# A nanobody against L-rhamnose mutarotase, substitution by substitution

This site posed a problem of mixed chemistry. Nonpolar side chains on strands and helices lay near charged helical residues and a loop rich in glutamine, so a binder had to cover a greasy surface while accommodating polar groups around it. The target was L-rhamnose mutarotase from Chitinophagaceae, possibly one domain of it, and the binder was a 124-residue nanobody.

Target sequence: MRFLNKYLFAFMLLAACRQPVSTKARDVVMVVNLVDDSVKVRQYLAYHQNVWPEVEAGFRKAGYKNIRLYRCERTVVMIVTVPADADLAAMGRTAEAYDPRCGAWNRMMDAYQVGVPGTQPGQKWVQADLFYQFKADTTGTVSRNPAGKAP

Starting nanobody: QVQLQESGGGLVQTGGSLRLSCKASGRISDFRLMAWSRQAPGKQREFVASINSDDDRTYYSGSVKGRFTVSRDNAKETVYLQMNDLKPEDSAVYYCAAYGFFGMYSSPDDAAYWGRGTQVTVSS

Co-folded model of the target and the binder:
Amino acid sequence: MRFLNKYLFAFMLLAACRQPVSTKARDVVMVVNLVDDSVKVRQYLAYHQNVWPEVEAGFRKAGYKNIRLYRCERTVVMIVTVPADADLAAMGRTAEAYDPRCGAWNRMMDAYQVGVPGTQPGQKWVQADLFYQFKADTTGTVSRNPAGKAP
Amino acid sequence: QVQLQESGGGLVQTGGSLRLSCKASGRISDFRLMAWSRQAPGKQREFVASINSDDDRTYYSGSVKGRFTVSRDNAKETVYLQMNDLKPEDSAVYYCAAYGFFGMYSSPDDAAYWGRGTQVTVSS
């Protein structure tokens, strides 16, 4: 009986150290443009119909909860759901390190991508700031991006 | 993982020159962009200069263009910032940063790696 309490205490301590799943999530919104070449835009979209399995496994390993890509003309919006306390740089490093194909995929995608107007020179992706939120009810859950990091 | 170590900072008179170095513990060619940023006390960190890994294209803030030159040496895994015609407003801690290809750590504030910084002080 006394050893059962040790197991319960150790389990509670391990559960208390497990933060990413038991807490809130947040969305990160990233924007990039595509090259001004309709053939390359179609290739970019076609690649995303069959994202390489190693890339998706890297996303799972890193702990991304959801990744969605939207396109309007040459503009791409990526919405990523992460644990509320996530370190985005560490997650990105983990995903890319999972398999050599992850880096190869990212480099291939980079060739189609260019900065949005007003982006800092040399940069491509930019994080969008949340500047308005409507919540219909007290439980209308929209993960709030930790805005305030502007280029 | 990769560590970035800046060196070459110090005290210099107005009009003087310094050359900063950023030594990487890994291959700098594995990053999309190597960059220099700076932060003065009580001010926000600002972009200074950057260099692409694959074509050596360089970028500068308006405040340093024509005075500063960014370069790299892949054999030494080192990025340089040559700073000429230094002014008191160039006084800051200078940081080296490495940006990856994946969007989550390609934004200006979310570099894959940051150095610890080196102090540059320009006296009047």
């Amino acid at each position: 009986m006394r050893f059962l309490n040790k197991y319960l205490f150790a389990f509670m301590l391990l559960a208390a150290c497990r933060q990413p799943v038991s807490t809130k999530a947040r969305d990160v919104v990233m924007v990039v443009n595509l090259v001004d070449d309709s053939v390359k835009v179609r290739q970019y979209l076609a690649y995303h119909q069959n994202v390489w399995p190693e890339v998706e496994a890297g996303f799972r390993k890193a702990g991304y909860k959801n990744i969605r890509l939207y396109r309007c003309e040459r503009t791409v919006v990526m919405i990523v759901t992460v644990p509320a306390d996530a370190d985005l740089a560490a997650m990105g490093r983990t995903a890319e390190a999972y398999d050599p194909r992850c880096g190869a995929w990212n480099r291939m995608m980079d060739a189609y991508q260019v900065g949005v107007p007003g982006t800092q020179p040399g940069q491509k992706w930019v994080q969008a700031d949340l500047f308005y939120q409507f919540k219909a009810d007290t439980t209308g859950t929209v993960s709030r991006n930790p805005a305030g990091k502007a280029p | 993982q990769v560590q970035l170590q800046e060196s070459g900072g110090g005290l210099v008179q107005t009009g003087g020159s310094l050359r900063l170095s950023c030594k990487a513990s890994g291959r700098i060619s594995d990053f999309r962009l190597m960059a220099w940023s700076r932060q003065a006390p009580g001010k926000q960190r600002e972009f200074v200069a950057s260099i692409n890994s694959d074509d050596d294209r360089t970028y500068y803030s308006g405040s340093v263009k024509g005075r500063f030159t960014v370069s790299r040496d892949n054999a030494k895994e080192t990025v340089y910032l040559q700073m000429n015609d230094l002014k008191p407003e160039d006084s800051a801690v200078y940081y080296c940063a490495a940006y990856g290809f994946f969007g989550m750590y390609s934004s200006p504030d979310d570099a894959a790696y940051w150095g610890r910084g080196t102090q540059v002080t320009v006296s009047s």

Both chains were numbered sequentially, without an antibody numbering scheme, and CDR1 to CDR3 denote the nanobody's binding loops. All complexes were modeled, and every binding outcome was a prediction drawn from those models, not a measurement. Each round altered the running best, initially the starting nanobody, and was compared with it.

Round 1. The substitutions p.Ser106Gly and p.Ala111Pro fell in CDR3, where Ser106 had only brushed target Gln123 and Trp125, and Ala111 target Ala89. The variant was predicted to bind better and became the running best. Both new residues stayed equally peripheral. Binder Phe102 gained packing on target Met78, while binder Arg32 traded its hydrogen bond to target Gln123 for packing against the like-charged Lys124. These contacts did not clearly explain the gain; glycine's flexibility and proline's rigidity may have favored a suitable loop shape.

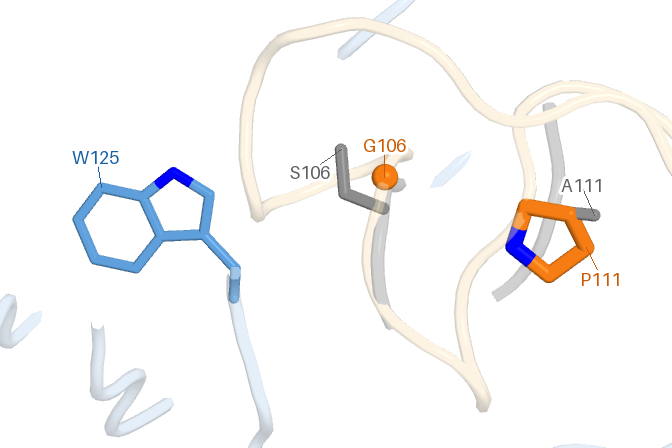
The p.Ser106Gly and p.Ala111Pro substitutions near target Trp125, with old side chains gray, new ones orange and target residues blue. Only one of the repeated predictions is pictured each time, with dashes for its possible hydrogen bonds; the text goes by what most predictions agree on, which may be fewer bonds.

Round 2. Next came p.Gly103Ser, p.Tyr105Glu and p.Asp110Ile in CDR3. Gly103 had grazed target Met30 and Trp125, and binder Asp110 target Met30, Leu88 and Gln127. Tyr105 had packed on target Gly92 and Glu96 and hydrogen-bonded to Glu96 and Asn106. Predicted affinity increased, and all three were carried forward. Ser103 packed on target Met30 and Trp125, Ile110 on Met30, Leu88 and Ala89, and Glu105 on Gly92, Arg93 and the like-charged Glu96. Binder Arg32 regained its bond to target Gln123. Replacing a carboxylate with hydrocarbon beside nonpolar residues plausibly helped, though no substitution was tested alone.

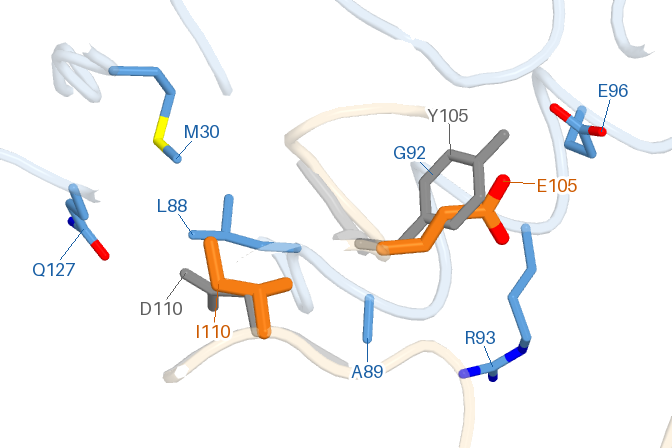
The p.Tyr105Glu and p.Asp110Ile substitutions with target Met30, Leu88, Ala89, Gly92, Arg93 and Glu96.

Round 3. This round combined p.Leu33Thr in CDR1 with p.Phe101Ile and p.Tyr113His in CDR3. Leu33 had rested on target Gln123, Phe101 on target Asn106, Arg107 and Asp110, and Tyr113 on target Arg93. The set was predicted to weaken binding greatly and was discarded. No reliable complex emerged, so new contacts could not be read. Broad aromatic rings can lie against arginine side chains, and the smaller replacements may have covered them poorly.

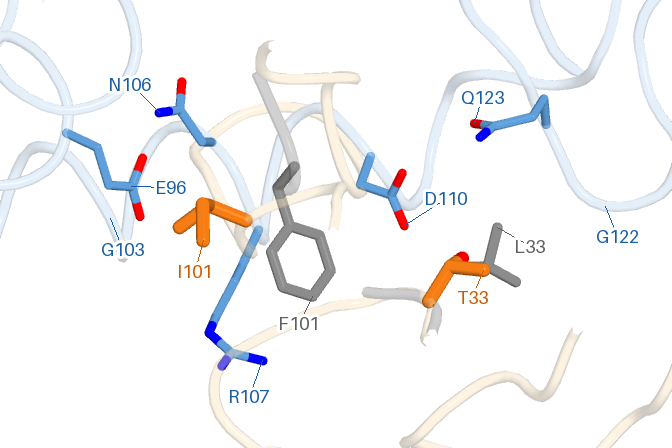
The p.Phe101Ile and p.Leu33Thr substitutions laid onto the earlier pose, with target Asn106, Arg107, Asp110 and Gln123.

Round 4. Three starting residues returned through p.Ser103Gly, p.Glu105Tyr and p.Gly106Ser. Ser103 had packed on target Met30 and Trp125, Glu105 had lain against Gly92, Arg93 and Glu96, and Gly106 had skimmed Gln123 and Trp125. Predicted affinity decreased, so the running best stood. Tyr105 hydrogen-bonded to target Glu96, and Ser106 made a backbone hydrogen bond to Gln123. However, Gly103 made only faint contact, binder Met104 and Ile110 lost target Met30, and binder Ser107 lost Trp125. The lost packing apparently outweighed the added hydrogen bonds.

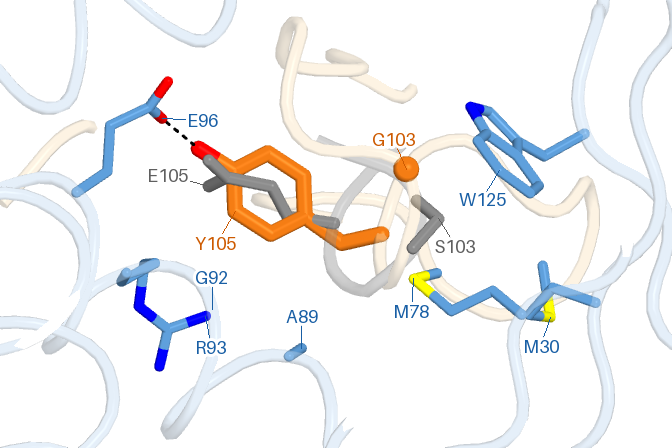
The p.Glu105Tyr and p.Ser103Gly substitutions with target Met30, Gly92, Arg93, Glu96 and Trp125.

Round 5. In CDR3, p.Pro108Val altered a residue lying on target Gln120 and Gln123, and p.Tyr113Glu replaced the ring on target Arg93. The variant was predicted to bind far worse and was dropped. Its placement on the target was uncertain. Glutamate could in principle have paired with the arginine, but losing the ring, proline's backbone restraint or both probably mattered more.

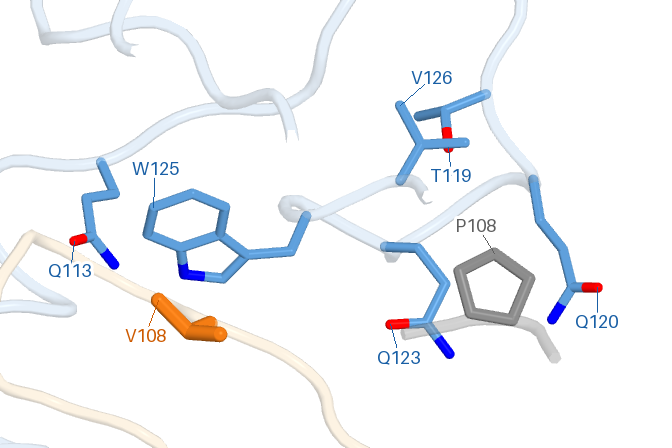
The p.Pro108Val substitution laid onto the earlier pose, with target Gln120, Gln123 and Trp125.

Round 6. The pair p.Asp30Tyr and p.Tyr113Ser changed a CDR1 residue with a backbone hydrogen bond to target Arg107, along with the tyrosine on target Arg93. Together they were predicted to be very harmful, and neither was kept. The model settled on no dependable pose. A backbone bond can survive a side-chain change, but tyrosine removed a negative charge near Arg107, and serine offered Arg93 little surface.

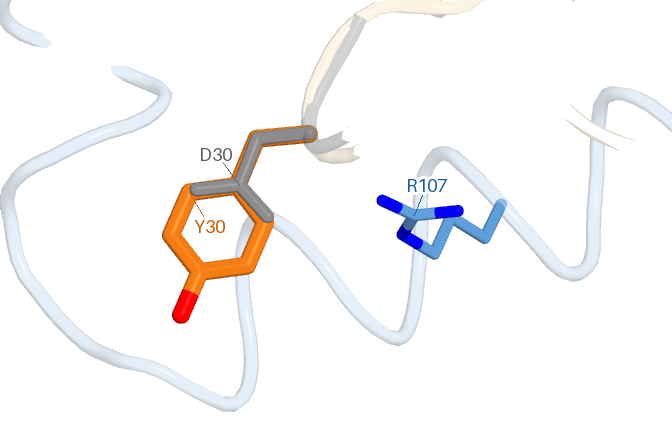
The p.Asp30Tyr substitution laid onto the earlier pose, beside target Arg107.

Round 7. Here p.Arg32Lys in CDR1 joined p.Ser103Arg and p.Met104Ile. Arg32 had formed a salt bridge with target Asp110, hydrogen-bonded to Gln123 and the Gly122 backbone, and packed on Lys124. Ser103 had contacted target Met30 and Trp125, and Met104 target Val28, Met30, Tyr64 and Leu88. Predicted affinity decreased sharply, leaving the running best unchanged. Without a trustworthy pose, the reasons were conjectural: lysine lacks arginine's spread of hydrogen-bond donors, Arg103 brought bulk and charge to a nonpolar spot, and isoleucine is less pliable than methionine.

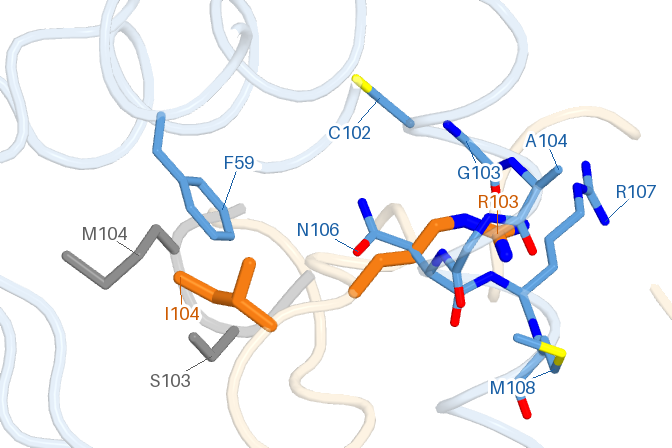
The p.Met104Ile and p.Ser103Arg substitutions laid onto the earlier pose, with target Phe59, Trp105, Asn106 and Arg107.

Round 8. Within CDR3, p.Tyr99Val, p.Gly106Leu and p.Ser107Thr were tried together. Tyr99 had packed on target Gln123, Ser107 on target Trp125, and Gly106 had lightly touched both. The combination was predicted to weaken binding severely and was set aside. No convincing complex formed. Larger side chains at 106 and 107 may have crowded the target loop, while valine may have fallen short of Gln123.

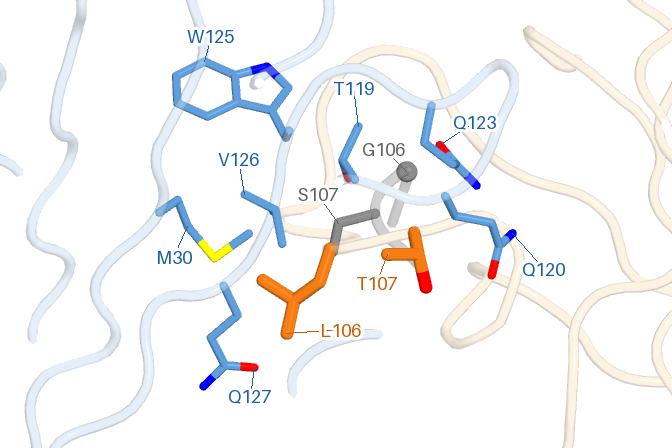
The p.Gly106Leu and p.Ser107Thr substitutions laid onto the earlier pose, with target Gln123, Trp125 and Val126.

Round 9. The substitutions were p.Ser103Tyr, p.Glu105Asp and p.Pro111Tyr. Ser103 had sat against target Met30 and Trp125, Glu105 against Gly92, Arg93 and Glu96, and Pro111 just within reach of Ala89. This nanobody was predicted to bind much worse and was not retained. Its pose was unresolved. Two large rings may have been hard to accommodate, and aspartate offered a shorter chain for packing.

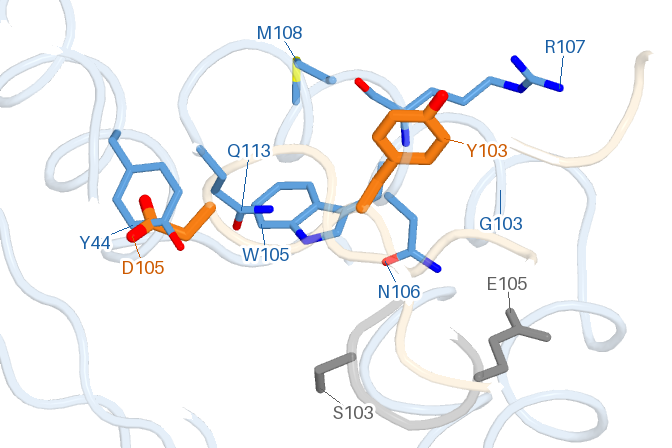
The p.Glu105Asp and p.Ser103Tyr substitutions laid onto the earlier pose, with target Trp105, Asn106 and Arg107.

Round 10. Neighboring residues changed through p.Phe102Gly and p.Ser103Pro. Phe102 had packed on target Phe59, Tyr64, Gly92 and Asn106, and Ser103 on Met30 and Trp125. The pair was predicted to be harmless, with binding about the same, and the running best stayed. Gly102 merely grazed target Asn106 and Trp125, whereas Pro103 packed on Met30, Met78 and Trp125. Proline's nonpolar ring may have offset the missing phenylalanine, which was dispensable at least in this pairing.

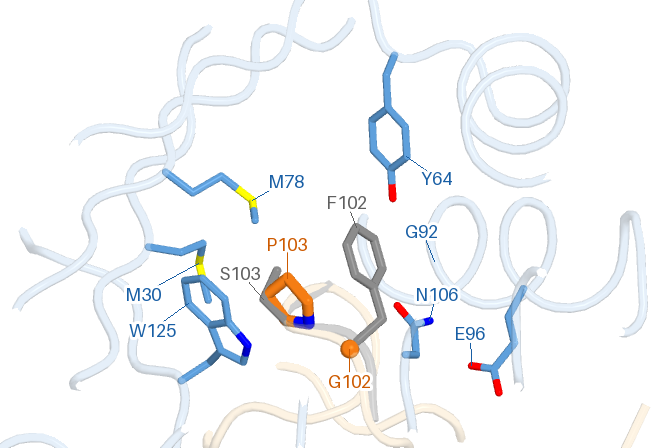
The p.Phe102Gly and p.Ser103Pro substitutions with target Met30, Tyr64, Met78, Asn106 and Trp125.

Round 11. With p.Ser103Asp and p.Tyr113Gly, the serine on target Met30 and Trp125 and the tyrosine on target Arg93 were replaced. A large decrease in predicted affinity ruled the variant out. Asp103 packed on target Met78 and Trp125, Gly113 made no consistent contact, and binder Gln1 met Arg93 instead. Binder Asp30 also lost its bond to target Arg107. A carboxylate among nonpolar residues and the missing ring were both plausible costs.

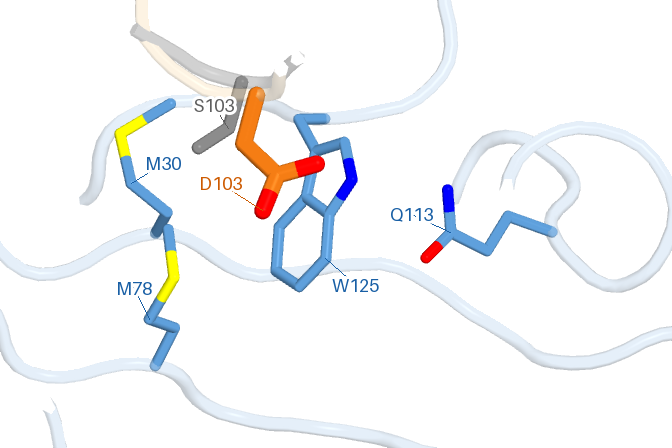
The p.Ser103Asp substitution with target Met30, Met78 and Trp125.

Round 12. This round brought p.Arg32Tyr and p.Leu33Tyr in CDR1 and p.Tyr59Ser in CDR2. Arg32 had linked target Asp110 to Gly122, Gln123 and Lys124; Leu33 had packed on Gln123, and Tyr59 on Pro121 and Gly122. The changes were predicted to be strongly harmful and were rejected. The nanobody shifted, with Tyr32 hydrogen-bonding to target Asp110, Tyr33 to Gln123, and Ser59 touching only Pro121. Binder Phe101 lost target Asp110. Neutral hydrogen bonds seemed a poor replacement for the salt bridge and its surrounding network.

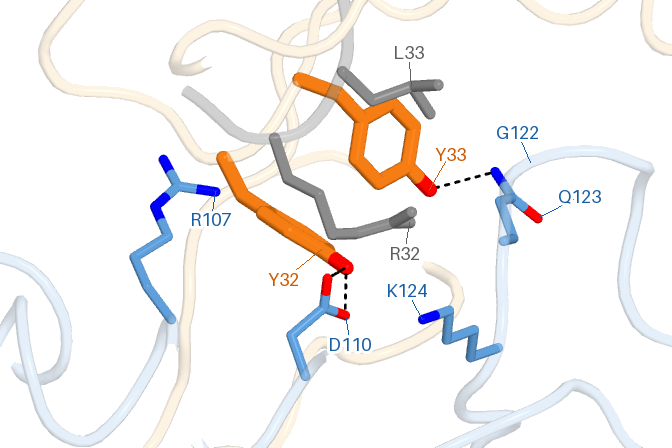
The p.Arg32Tyr and p.Leu33Tyr substitutions with target Asp110, Gly122, Gln123 and Lys124.

Round 13. In CDR3, p.Phe101Glu was paired with p.Ile110Phe. Phe101 had covered target Asn106, Arg107 and Asp110, and Ile110 target Met30, Leu88 and Ala89. The result was predicted to bind far worse, and the running best remained. No pose was credible. Glu101 might have been repelled by target Asp110 despite the nearby arginine, and Phe110 might have been too bulky.

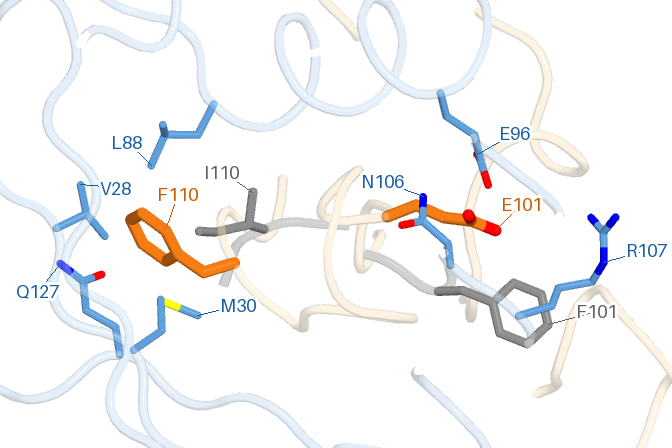
The p.Ile110Phe and p.Phe101Glu substitutions with target Val28, Met30, Leu88, Asn106 and Arg107.

Round 14. Two tyrosines were exchanged by p.Tyr59Val and p.Tyr113Gln; the first had lain on target Pro121 and Gly122, the second on Arg93. Predicted affinity decreased greatly, and neither change was adopted. Val59 retained only target Pro121, Gln113 scarcely reached Arg93, and binder Ala112 lost its packing there, although binder Gln1 gained some. Both surfaces appeared to suit a broad ring, but their shares of the loss could not be separated.

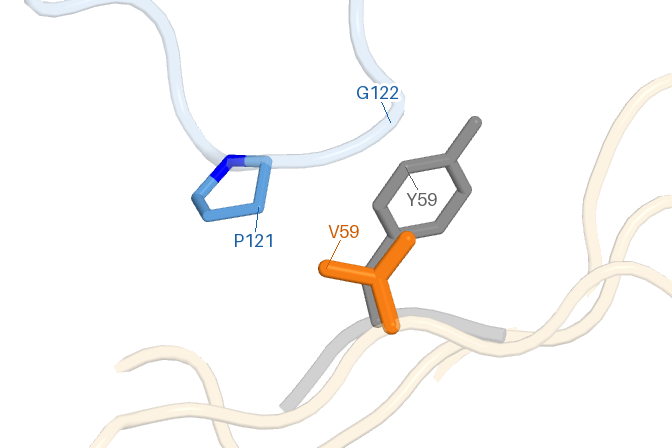
The p.Tyr59Val substitution with target Pro121 and Gly122.

Round 15. Here p.Arg32Gly accompanied p.Ile110Phe. Arg32 had bonded to target Asp110, Gly122 and Gln123, and Ile110 had nestled against target Met30, Leu88 and Ala89. The pair was predicted to weaken binding substantially and was discarded. In a shifted pose, Gly32 hardly touched target Asp110, and Phe110 packed on Val28 and Met30. Binder Phe102 left target Phe59 and Tyr64 for Met30 and Trp125. Losing the polar anchor, enlarging residue 110 or both may have displaced the nanobody.

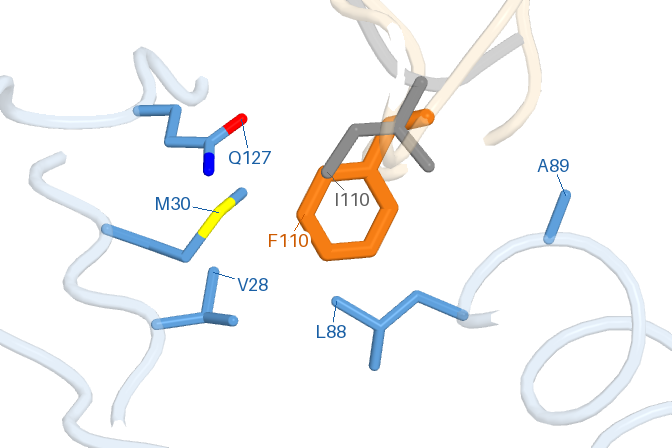
The p.Ile110Phe substitution with target Val28, Met30, Leu88 and Ala89.

Round 16. The set comprised p.Arg32Glu, p.Met104Leu and p.Tyr113Trp. Arg32 had paired with target Asp110, Met104 had packed on Val28, Met30, Tyr64 and Leu88, and Tyr113 on Arg93. It was predicted to be very harmful and went no further. The model gave no reliable arrangement. Reversing the charge opposite target Asp110 was an obvious suspect, which left the two more conservative changes hard to judge.

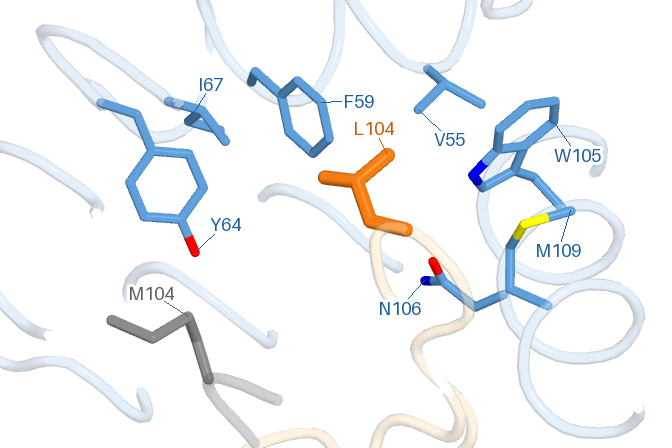
The p.Met104Leu substitution laid onto the earlier pose, with target Phe59, Tyr64 and Asn106.

Round 17. The substitutions p.Phe102Val and p.Tyr113Asp removed one ring from target Phe59, Tyr64, Gly92 and Asn106, and another from Arg93. The variant was predicted to bind much worse and was dropped. It had no well-defined pose. Because Phe102 had been expendable in round 10, suspicion leaned toward Asp113, though Val102 lacked the accompanying proline.

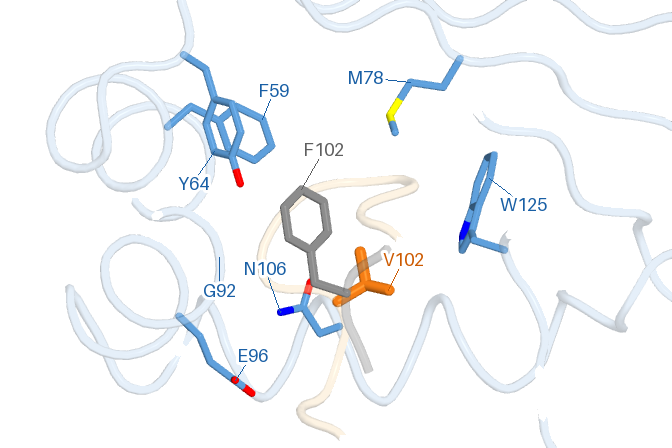
The p.Phe102Val substitution with target Phe59, Tyr64, Gly92 and Asn106.

Round 18. In CDR3, p.Tyr99His changed the residue on target Gln123, and p.Phe101Met the one on target Asn106, Arg107 and Asp110. Predicted affinity decreased steeply, so the running best was kept. The binding position was again uncertain. Histidine's smaller ring and methionine's flexible chain may not have reproduced the original broad, flat packing.

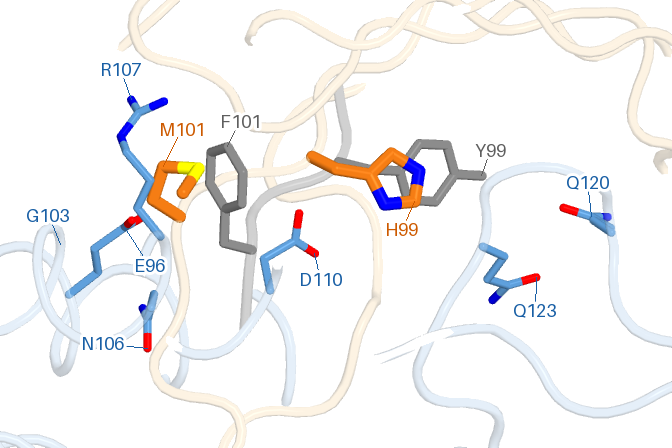
The p.Phe101Met and p.Tyr99His substitutions laid onto the earlier pose, with target Asn106, Arg107, Asp110 and Gln123.

The best design overall came from round 2 and carried p.Gly103Ser, p.Tyr105Glu, p.Ser106Gly, p.Asp110Ile and p.Ala111Pro. It was predicted to bind better than the start, with a confidently modeled interface.

Final nanobody: QVQLQESGGGLVQTGGSLRLSCKASGRISDFRLMAWSRQAPGKQREFVASINSDDDRTYYSGSVKGRFTVSRDNAKETVYLQMNDLKPEDSAVYYCAAYGFFSMEGSPDIPAYWGRGTQVTVSS

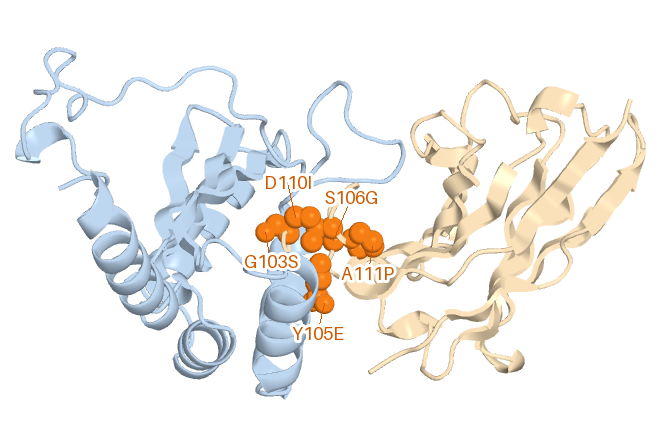
The whole final complex, with the target pale blue, the binder pale orange and side chains that differ from the start as orange spheres.

Since substitutions always came in groups, the preferences at single positions remained inferences. The predictions favored close CDR3 packing on the nonpolar patch around target Val28, Met30, Leu88 and Trp125, using flexible Met104, aliphatic Ile110 and a compact, uncharged residue at binder position 103. Glu105, Gly106 and Pro111 belonged to the favored loop, although their individual value was unclear.

Around that patch, the predictions favored binder Arg32 joining target Asp110 to Gly122 and Gln123. They also favored aromatic rings, with binder Phe101 on target Arg107, Tyr113 on Arg93, Tyr99 on Gln123 and Tyr59 on Pro121 and Gly122. Binder Phe102 was negotiable alongside Pro103. The changes to avoid, on these predictions, were replacing Arg32 or those four rings, putting charge or bulk at binder position 103, enlarging Ile110 to phenylalanine, and giving up nonpolar packing for extra hydrogen bonds.